Mutating a minibinder against a ClpX-type ZB domain-containing protein

The target is a ClpX-type ZB domain-containing protein from a Planctomycetota bacterium.

Target sequence: MAMPPYTIQCQACGAKASLKVASHWSDGETRELKTYSIVCDSCLDAALKMAKARHLHCQVLPGESIEPPGVWELGAGKSSGALVRRPDLENASQ

Starting binder: SKEEEEEIKEIIKQQIINKTGSVWEPVPGTKVSKNAKRNLGSYEQSLEIMKQLAEQYKAAGQELALKVAEEEYEKYKKRVEKIKAID

Modelled complex:
Amino acid sequence: MAMPPYTIQCQACGAKASLKVASHWSDGETRELKTYSIVCDSCLDAALKMAKARHLHCQVLPGESIEPPGVWELGAGKSSGALVRRPDLENASQ
Amino acid sequence: SKEEEEEIKEIIKQQIINKTGSVWEPVPGTKVSKNAKRNLGSYEQSLEIMKQLAEQYKAAGQELALKVAEEEYEKYKKRVEKIKAID
């Protein structure tokens, strides 16, 4: 019985995903990443619009911050901490 | 392989996002504070989904995915335990 390879599929279209859309959250002592979607290049603009809307509605208490959504490039065998941020892709849907 | 394991971790995160709208990922090496208790419910939601995925992977005979789901479960569980231990 052959098992399919583990491929990260775009949440919107099913093509191979290559990008993570997420925000850094902090309360000054802890840091977390809020990930909104994992998508391919073609679906990034829609994913960013949705993530920006989700970010606007995040509740932030005093002492907390949540950055606007960023884009990170996925890589084979790379953990979340090793991903390359792509700020050049973050303004595609001006 | 390690590449497959990292891909499975992202697949698990996608499943959490599909069910709840987003996923919180702990940042390694940061301290745990009293304010982190506010995120506890989201971490516990993720733990339940990871448990469900592990059961599905076991039933399907997908041993590598089961291993990864169990490891991610323990990672998040340890974070939850640290948060609960704050006075």
């Amino acid at each position: 019985m052959a098992m399919p390879p583990y491929t990260i599929q775009c949440q919107a279209c099913g093509a191979k995903a290559s990008l993570k859309v997420a925000s850094h959250w902090s309360d000054g002592e802890t840091r977390e990443l809020k990930t909104y979607s994992i998508v391919c290049d073609s679906c990034l603009d829609a994913a960013l619009k949705m993530a920006k809307a989700r970010h606007l509605h995040c509740q932030v208490l005093p002492g907390e911050s949540i950055e606007p959504p960023g884009v990170w490039e996925l890589g084979a065998g790379k953990s979340s901490g090793a991903l390359v941020r792509r700020p050049d892709l973050e303004n595609a849907s001006q | 392989s390690k590449e497959e394991e990292e891909e499975i971790k992202e697949i698990i995160k996608q499943q959490i996002i599909n069910k709840t709208g987003s996923v919180w990922e702990p940042v390694p090496g940061t301290k745990v504070s009293k304010n982190a208790k506010r995120n506890l419910g989201s971490y516990e939601q993720s733990l339940e989904i990871m448990k469900q995925l592990a059961e599905q992977y076991k039933a399907a005979g997908q041993e590598l995915a089961l291993k990864v789901a169990e490891e991610e479960y323990e990672k998040y569980k340890k974070r939850v335990e640290k948060i609960k231990a704050i006075d």

All structures and outcomes here are computed rather than measured, so real binding may differ.

How do the binder mutations Ile8→Gln, Gln14→Ile, Ile17→Leu and Lys31→Tyr affect predicted binding strength? It falls sharply, and the starting design remains the incumbent, the best so far. In its first helix, Ile8 rests on target Tyr6, Gln14 hydrogen-bonds to the target backbone at Gln9 and Ile38, and Ile17 lies against the target strand from Thr35 to Ile38. Loop residue Lys31 only grazes the target. The variant cannot be placed reliably, so its contacts cannot tell us which mutation is responsible.

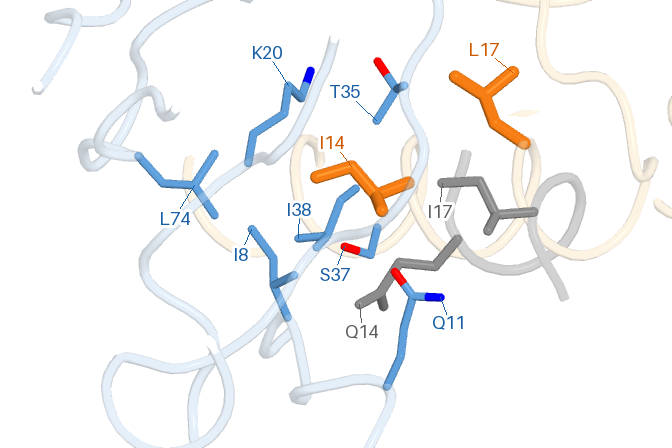
Gln14→Ile and Ile17→Leu, overlaid on the earlier pose near target Gln11, Thr35 and Ile38, with old side chains gray, new ones orange and target residues blue. In every panel, a dashed line is a polar contact in that particular model; the text goes by what most predictions agree on, which may be fewer bonds.

Is the effect of Glu10→Gln with Ile17→Val on modelled affinity enhancing, neutral or detrimental? Neutral, so neither is kept. In the first helix, position 10 trades a salt bridge with target Lys20 for a hydrogen bond, while the shorter Val17 hardly reaches the target strand. New packing against target Pro4 and Pro5 may compensate.

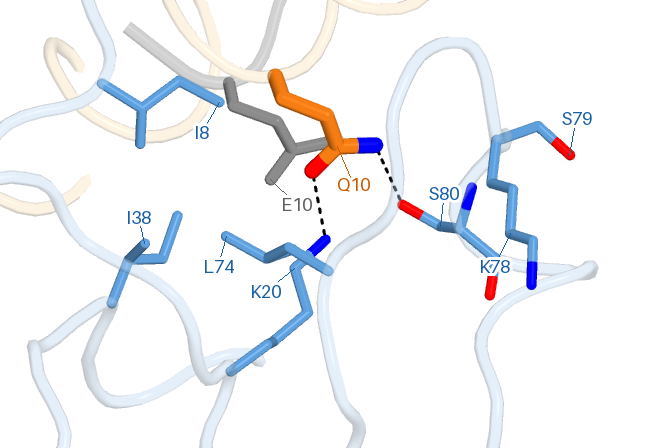
Glu10→Gln near target Ile8, Lys20 and Ser80.

For predicted binding, is Trp24→Tyr an upgrade or a downgrade? Neither; this step moves sideways, and tryptophan stays. From the binder's strand, either ring lies against target Trp25, Glu32 and Lys34, suggesting that a smaller aromatic can do the same job.

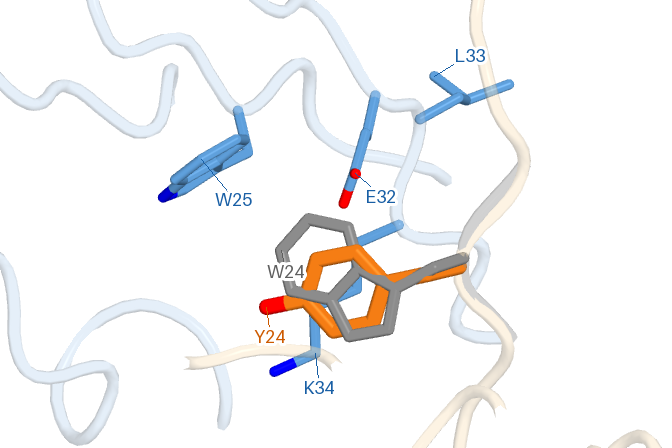
Trp24→Tyr beside target Trp25, Glu32 and Lys34.

Do Asn35→Gln and Arg79→Tyr weaken the interaction? No, it is predicted to tighten greatly, and both enter the incumbent. In the second helix, Asn35 simply rests on target Asp27. Glutamine, one carbon longer, keeps that contact and also hydrogen-bonds to target Glu64 and the backbone of target Pro62. In the third helix, Tyr79 replaces a salt bridge to target Glu32 with a hydrogen bond and packing. Glutamine's reach is a plausible explanation, but either mutation could carry the gain.

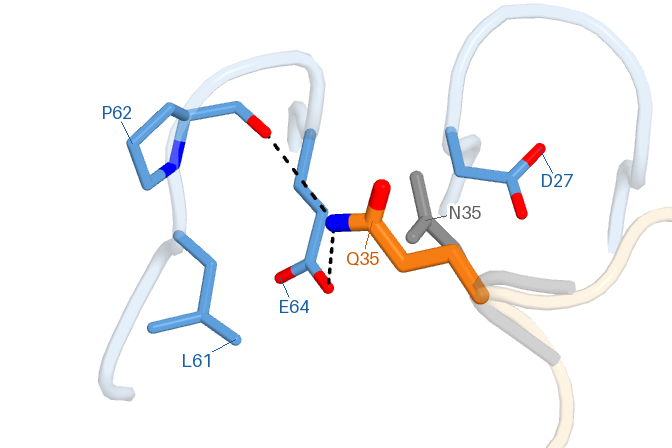
Asn35→Gln among target Asp27, Pro62 and Glu64.

Do Glu7→Phe, Trp24→Tyr, Arg38→Phe and Tyr79→Leu strengthen binding? No, predicted binding gets much weaker, and the incumbent stands. Phe7 adds packing from the first helix, but Tyr24 and Leu79 both lose touch with target Glu32. In the second helix, Phe38 still meets target Leu61, yet cannot reproduce arginine's salt bridge to target Glu64 or its hydrogen bond to the backbone of target Gln59. Binder Gln35 loses its hydrogen bonds too. Hydrophobic side chains seem poor substitutes for polar partners at this acidic surface.

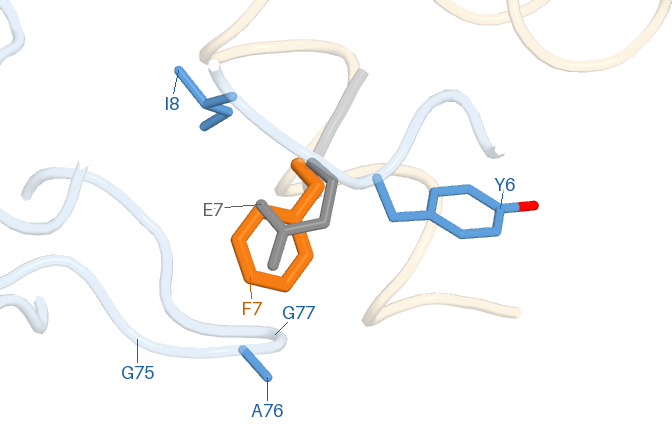
Glu7→Phe near target Tyr6, Ile8 and Ala76.

What is the expected effect of Gln14→Leu and Val23→Ile on binding? Negative, so both are dropped. Ile23 preserves the binder strand's backbone pairing with target Thr35. Leu14 touches target Gln11 and Ile38 but lacks the amide that bonded to the target backbone, which may be the cost.

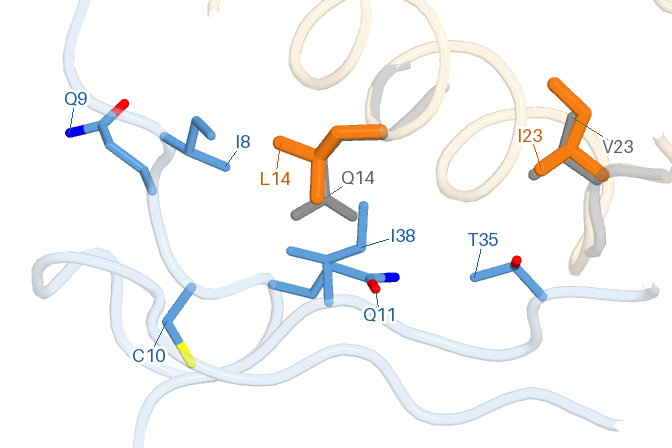
Gln14→Leu and Val23→Ile with target Gln9, Gln11, Thr35 and Ile38.

What impact do Lys31→Phe and Val32→Lys have on computed binding strength? It decreases, and the incumbent holds. Both original loop residues only brush the target around Glu29 and Thr30. Phe31 stays marginal and Lys32 gains a backbone hydrogen bond to target Thr30, but binder Ser33 loses contacts with both target residues, and Gln35 loses its bond to target Glu64. The harm may come from unsettling these neighbours.

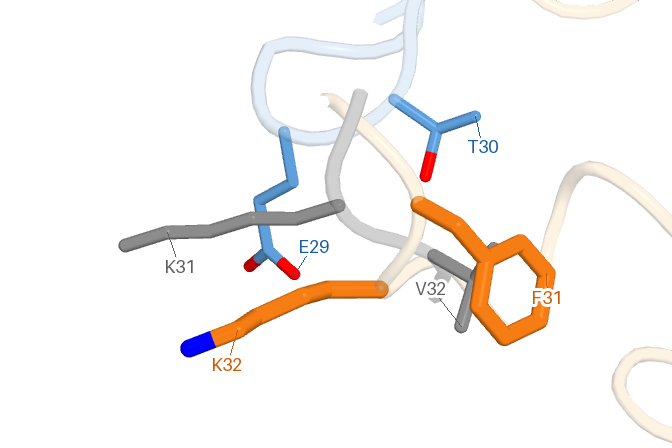
Val32→Lys and Lys31→Phe beside target Glu29 and Thr30.

Are Glu4→Pro, Val23→Phe, Trp24→Tyr and Glu25→Leu together enhancing, neutral or detrimental for predicted affinity? Strongly detrimental, and none is retained. In the binder's strand, Glu25 pairs backbones with target Leu33 and hydrogen-bonds to target Ser80; Leu25 does neither. Positions 23 and 24 keep their contacts. Pro4 gives up packing against target Tyr6 and might also distort the first helix, so there is more than one suspect.

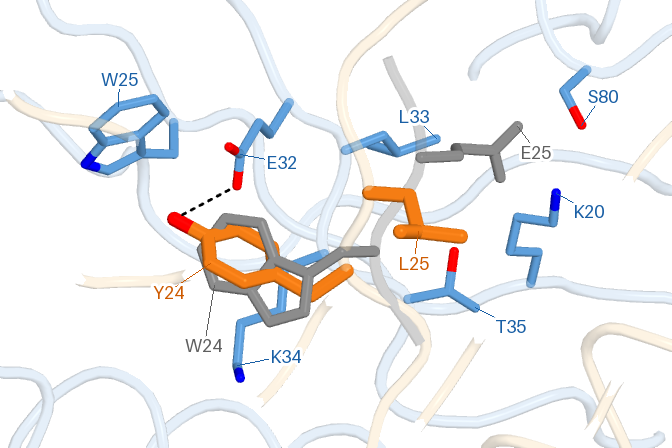
Trp24→Tyr and Glu25→Leu near target Trp25, Leu33 and Ser80.

Is Gln14→Ala with Val27→Met an upgrade or a downgrade for modelled binding? Neither, so the incumbent is unchanged. Alanine gives up glutamine's side-chain hydrogen bonds, but its backbone and binder Asn18 now both bond to target Gln11. Loop residue Met27 keeps valine's contacts and also reaches target His24. Gains and losses appear to cancel.

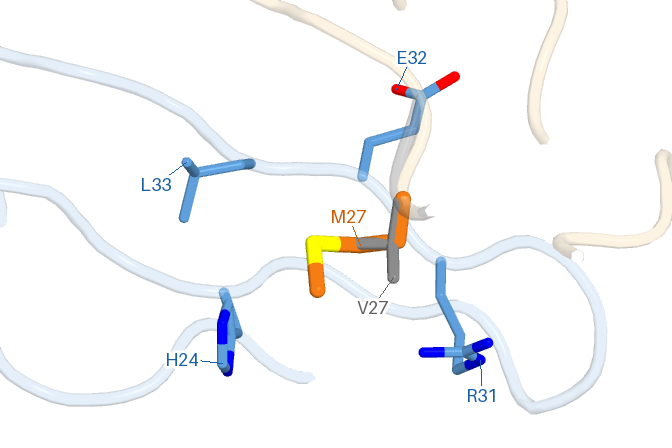
Val27→Met among target His24, Arg31 and Glu32.

Do Gln14→Ser, Val32→Leu, Gln52→Glu and Ala59→Lys weaken the interaction? No, the computed interaction tightens, and all four carry forward. Ser14 exchanges glutamine's bonds to the target backbone for bonds to target Gln11, using both its backbone and its hydroxyl. Binder Ile17 and Asn18 engage that residue as well. Leu32 remains peripheral, and positions 52 and 59 in the second helix make no lasting target contact. A small polar residue at 14 would make sense of the earlier results with isoleucine, leucine and alanine, although no step isolates it.

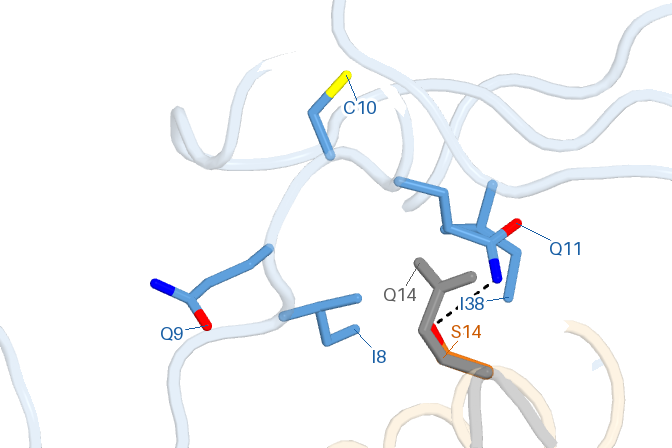
Gln14→Ser near target Gln9, Gln11 and Ile38.

Do Glu3→Trp and Glu25→Leu strengthen binding? No, it is expected to be far weaker, and both are discarded. Early in the first helix, Trp3 rests on target Gly77 as glutamate does. Leu25 keeps its backbone pairing with target Leu33 this time but no longer packs against it, and binder Ser14 loses a hydrogen bond to target Gln11. Leucine at 25 has now accompanied two large setbacks, which casts suspicion on it without proving the case.

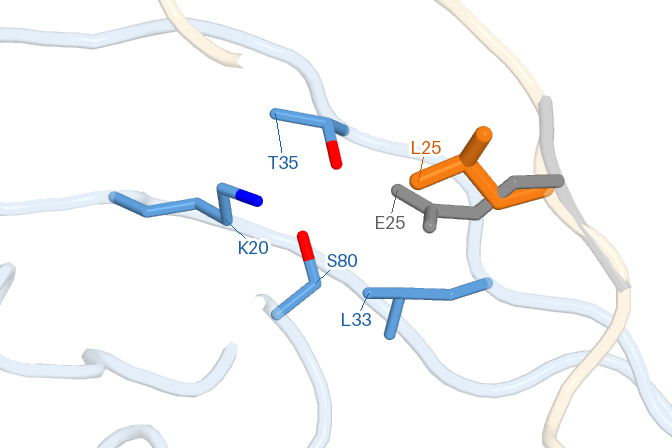
Glu25→Leu with target Lys20, Leu33 and Thr35.

How do Lys31→His, Ser33→His, Gln35→Asn and Ala36→Gln affect predicted binding? Negatively, and by a wide margin, so the incumbent stays. In the loop, His31 loses lysine's packing against target Glu29, and His33 loses serine's hydrogen bonds to target Asp27 and Thr30. The shorter Asn35 bonds to target Asp27 but no longer reaches target Pro62 or Glu64. A new bond from Gln36 to target Glu32 apparently cannot make up the difference.

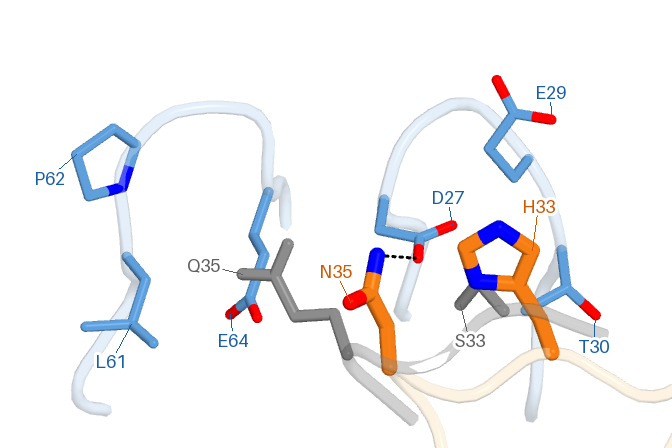
Gln35→Asn and Ser33→His near target Asp27, Thr30, Pro62 and Glu64.

What do Glu3→Asp and Tyr43→Thr do to modelled binding strength? It is essentially unaffected, and neither is adopted. Asp3 draws back from target Gly77, while Thr43 in the second helix loses tyrosine's hydrogen bond and packing with target Glu32. The contacts do not explain why these losses cost so little.

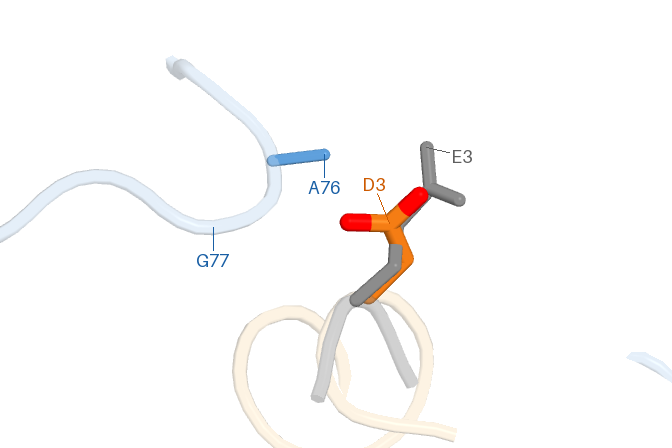
Glu3→Asp beside target Ala76 and Gly77.

Is Ile8→Tyr enhancing, neutral or detrimental for computed affinity? Detrimental, so isoleucine remains. Both side chains lie against target Tyr6, but with tyrosine, binder Glu4 loses that same partner and Glu6 leaves target Ser79. The bulkier ring may nudge the first helix, though the binder's strand gains contacts and the picture is mixed.

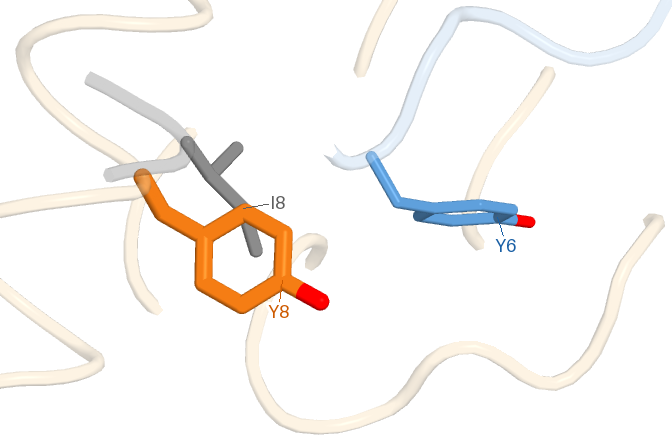
Ile8→Tyr beside target Tyr6.

For predicted binding, is Glu3→Arg an upgrade or a downgrade? An upgrade, and it joins the incumbent. Glutamate touches only target Gly77, whereas arginine lies along target Ala76 as well. This mutation comes alone, so the credit is its own. A long, flexible side chain may follow this target loop better than short aspartate or rigid tryptophan. The charge reversal could also matter, although Arg3 forms no salt bridge with the target.

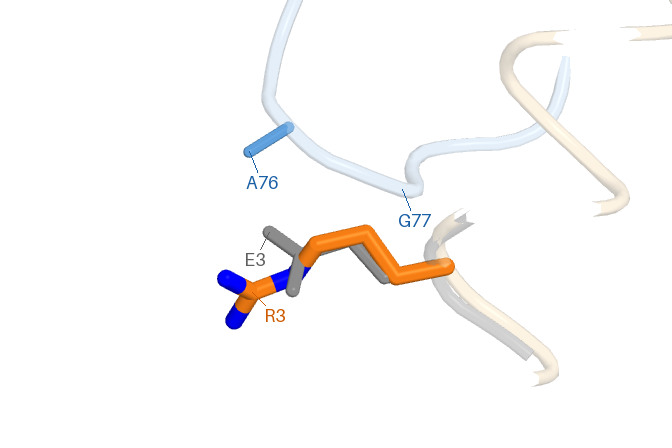
Glu3→Arg beside target Ala76 and Gly77.

Does Lys31→Gly weaken the interaction? Yes, the predicted interaction weakens, and lysine is kept. Glycine retains the backbone hydrogen bond to target Thr30 and adds one to target Glu29, but has no side chain to pack there. That loss, or a floppier loop, may outweigh the extra bond.

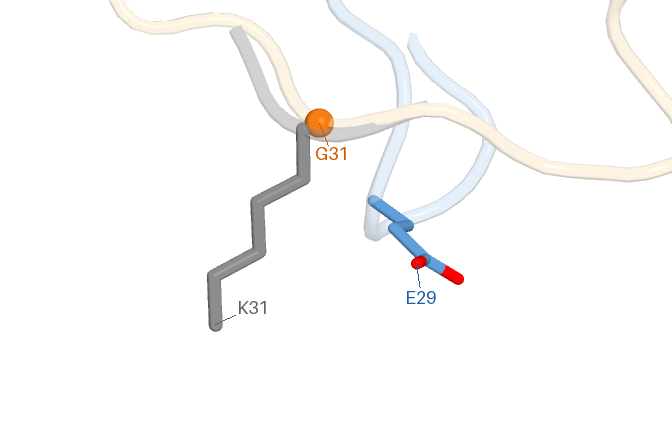
Lys31→Gly beside target Glu29.

The best design overall carries Glu3→Arg, Gln14→Ser, Val32→Leu, Asn35→Gln, Gln52→Glu, Ala59→Lys and Arg79→Tyr. It is predicted to bind far better than the starting binder, and its interface is modelled with confidence.

Final binder: SKREEEEIKEIIKSQIINKTGSVWEPVPGTKLSKQAKRNLGSYEQSLEIMKELAEQYKKAGQELALKVAEEEYEKYKKYVEKIKAID

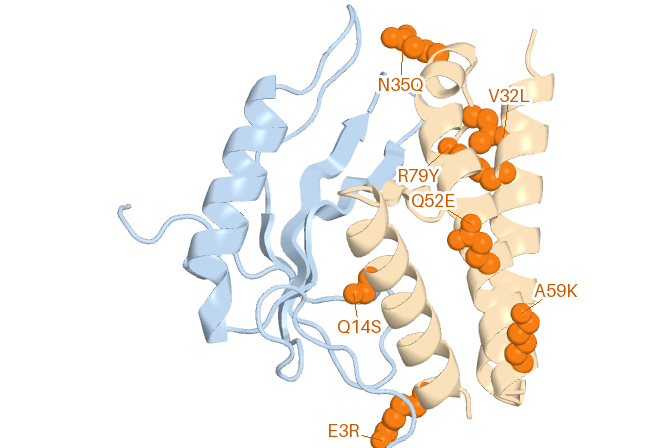
The whole final complex, with the target pale blue, the binder pale orange and side chains that differ from the start as orange spheres.

What does this target want from a binder? The predictions favor a central segment whose backbone, at positions 23, 25 and 27, pairs with target Thr35, Leu33 and Arg31, with tryptophan or tyrosine at 24 and glutamate retained at 25. Along the first helix, they favor arginine at 3 and isoleucine over tyrosine at 8, with Ile11 and Ile17 supplying further packing. A small polar residue at 14, engaging target Gln11 alongside Asn18, also appears useful.

Facing the target's acidic Asp27, Glu32 and Glu64, the predictions favor hydrogen-bond donors of suitable reach: binder Ser33, Gln35, Arg38 and Tyr79, though the evidence for each comes from combined mutations. Tyr43 seems more dispensable. The same combined evidence argues against leucine or isoleucine at 14, leucine at 25, and hydrophobic replacements at 38 and 79. Lys31 is best left in place, since every variant that replaces it is predicted to bind less well.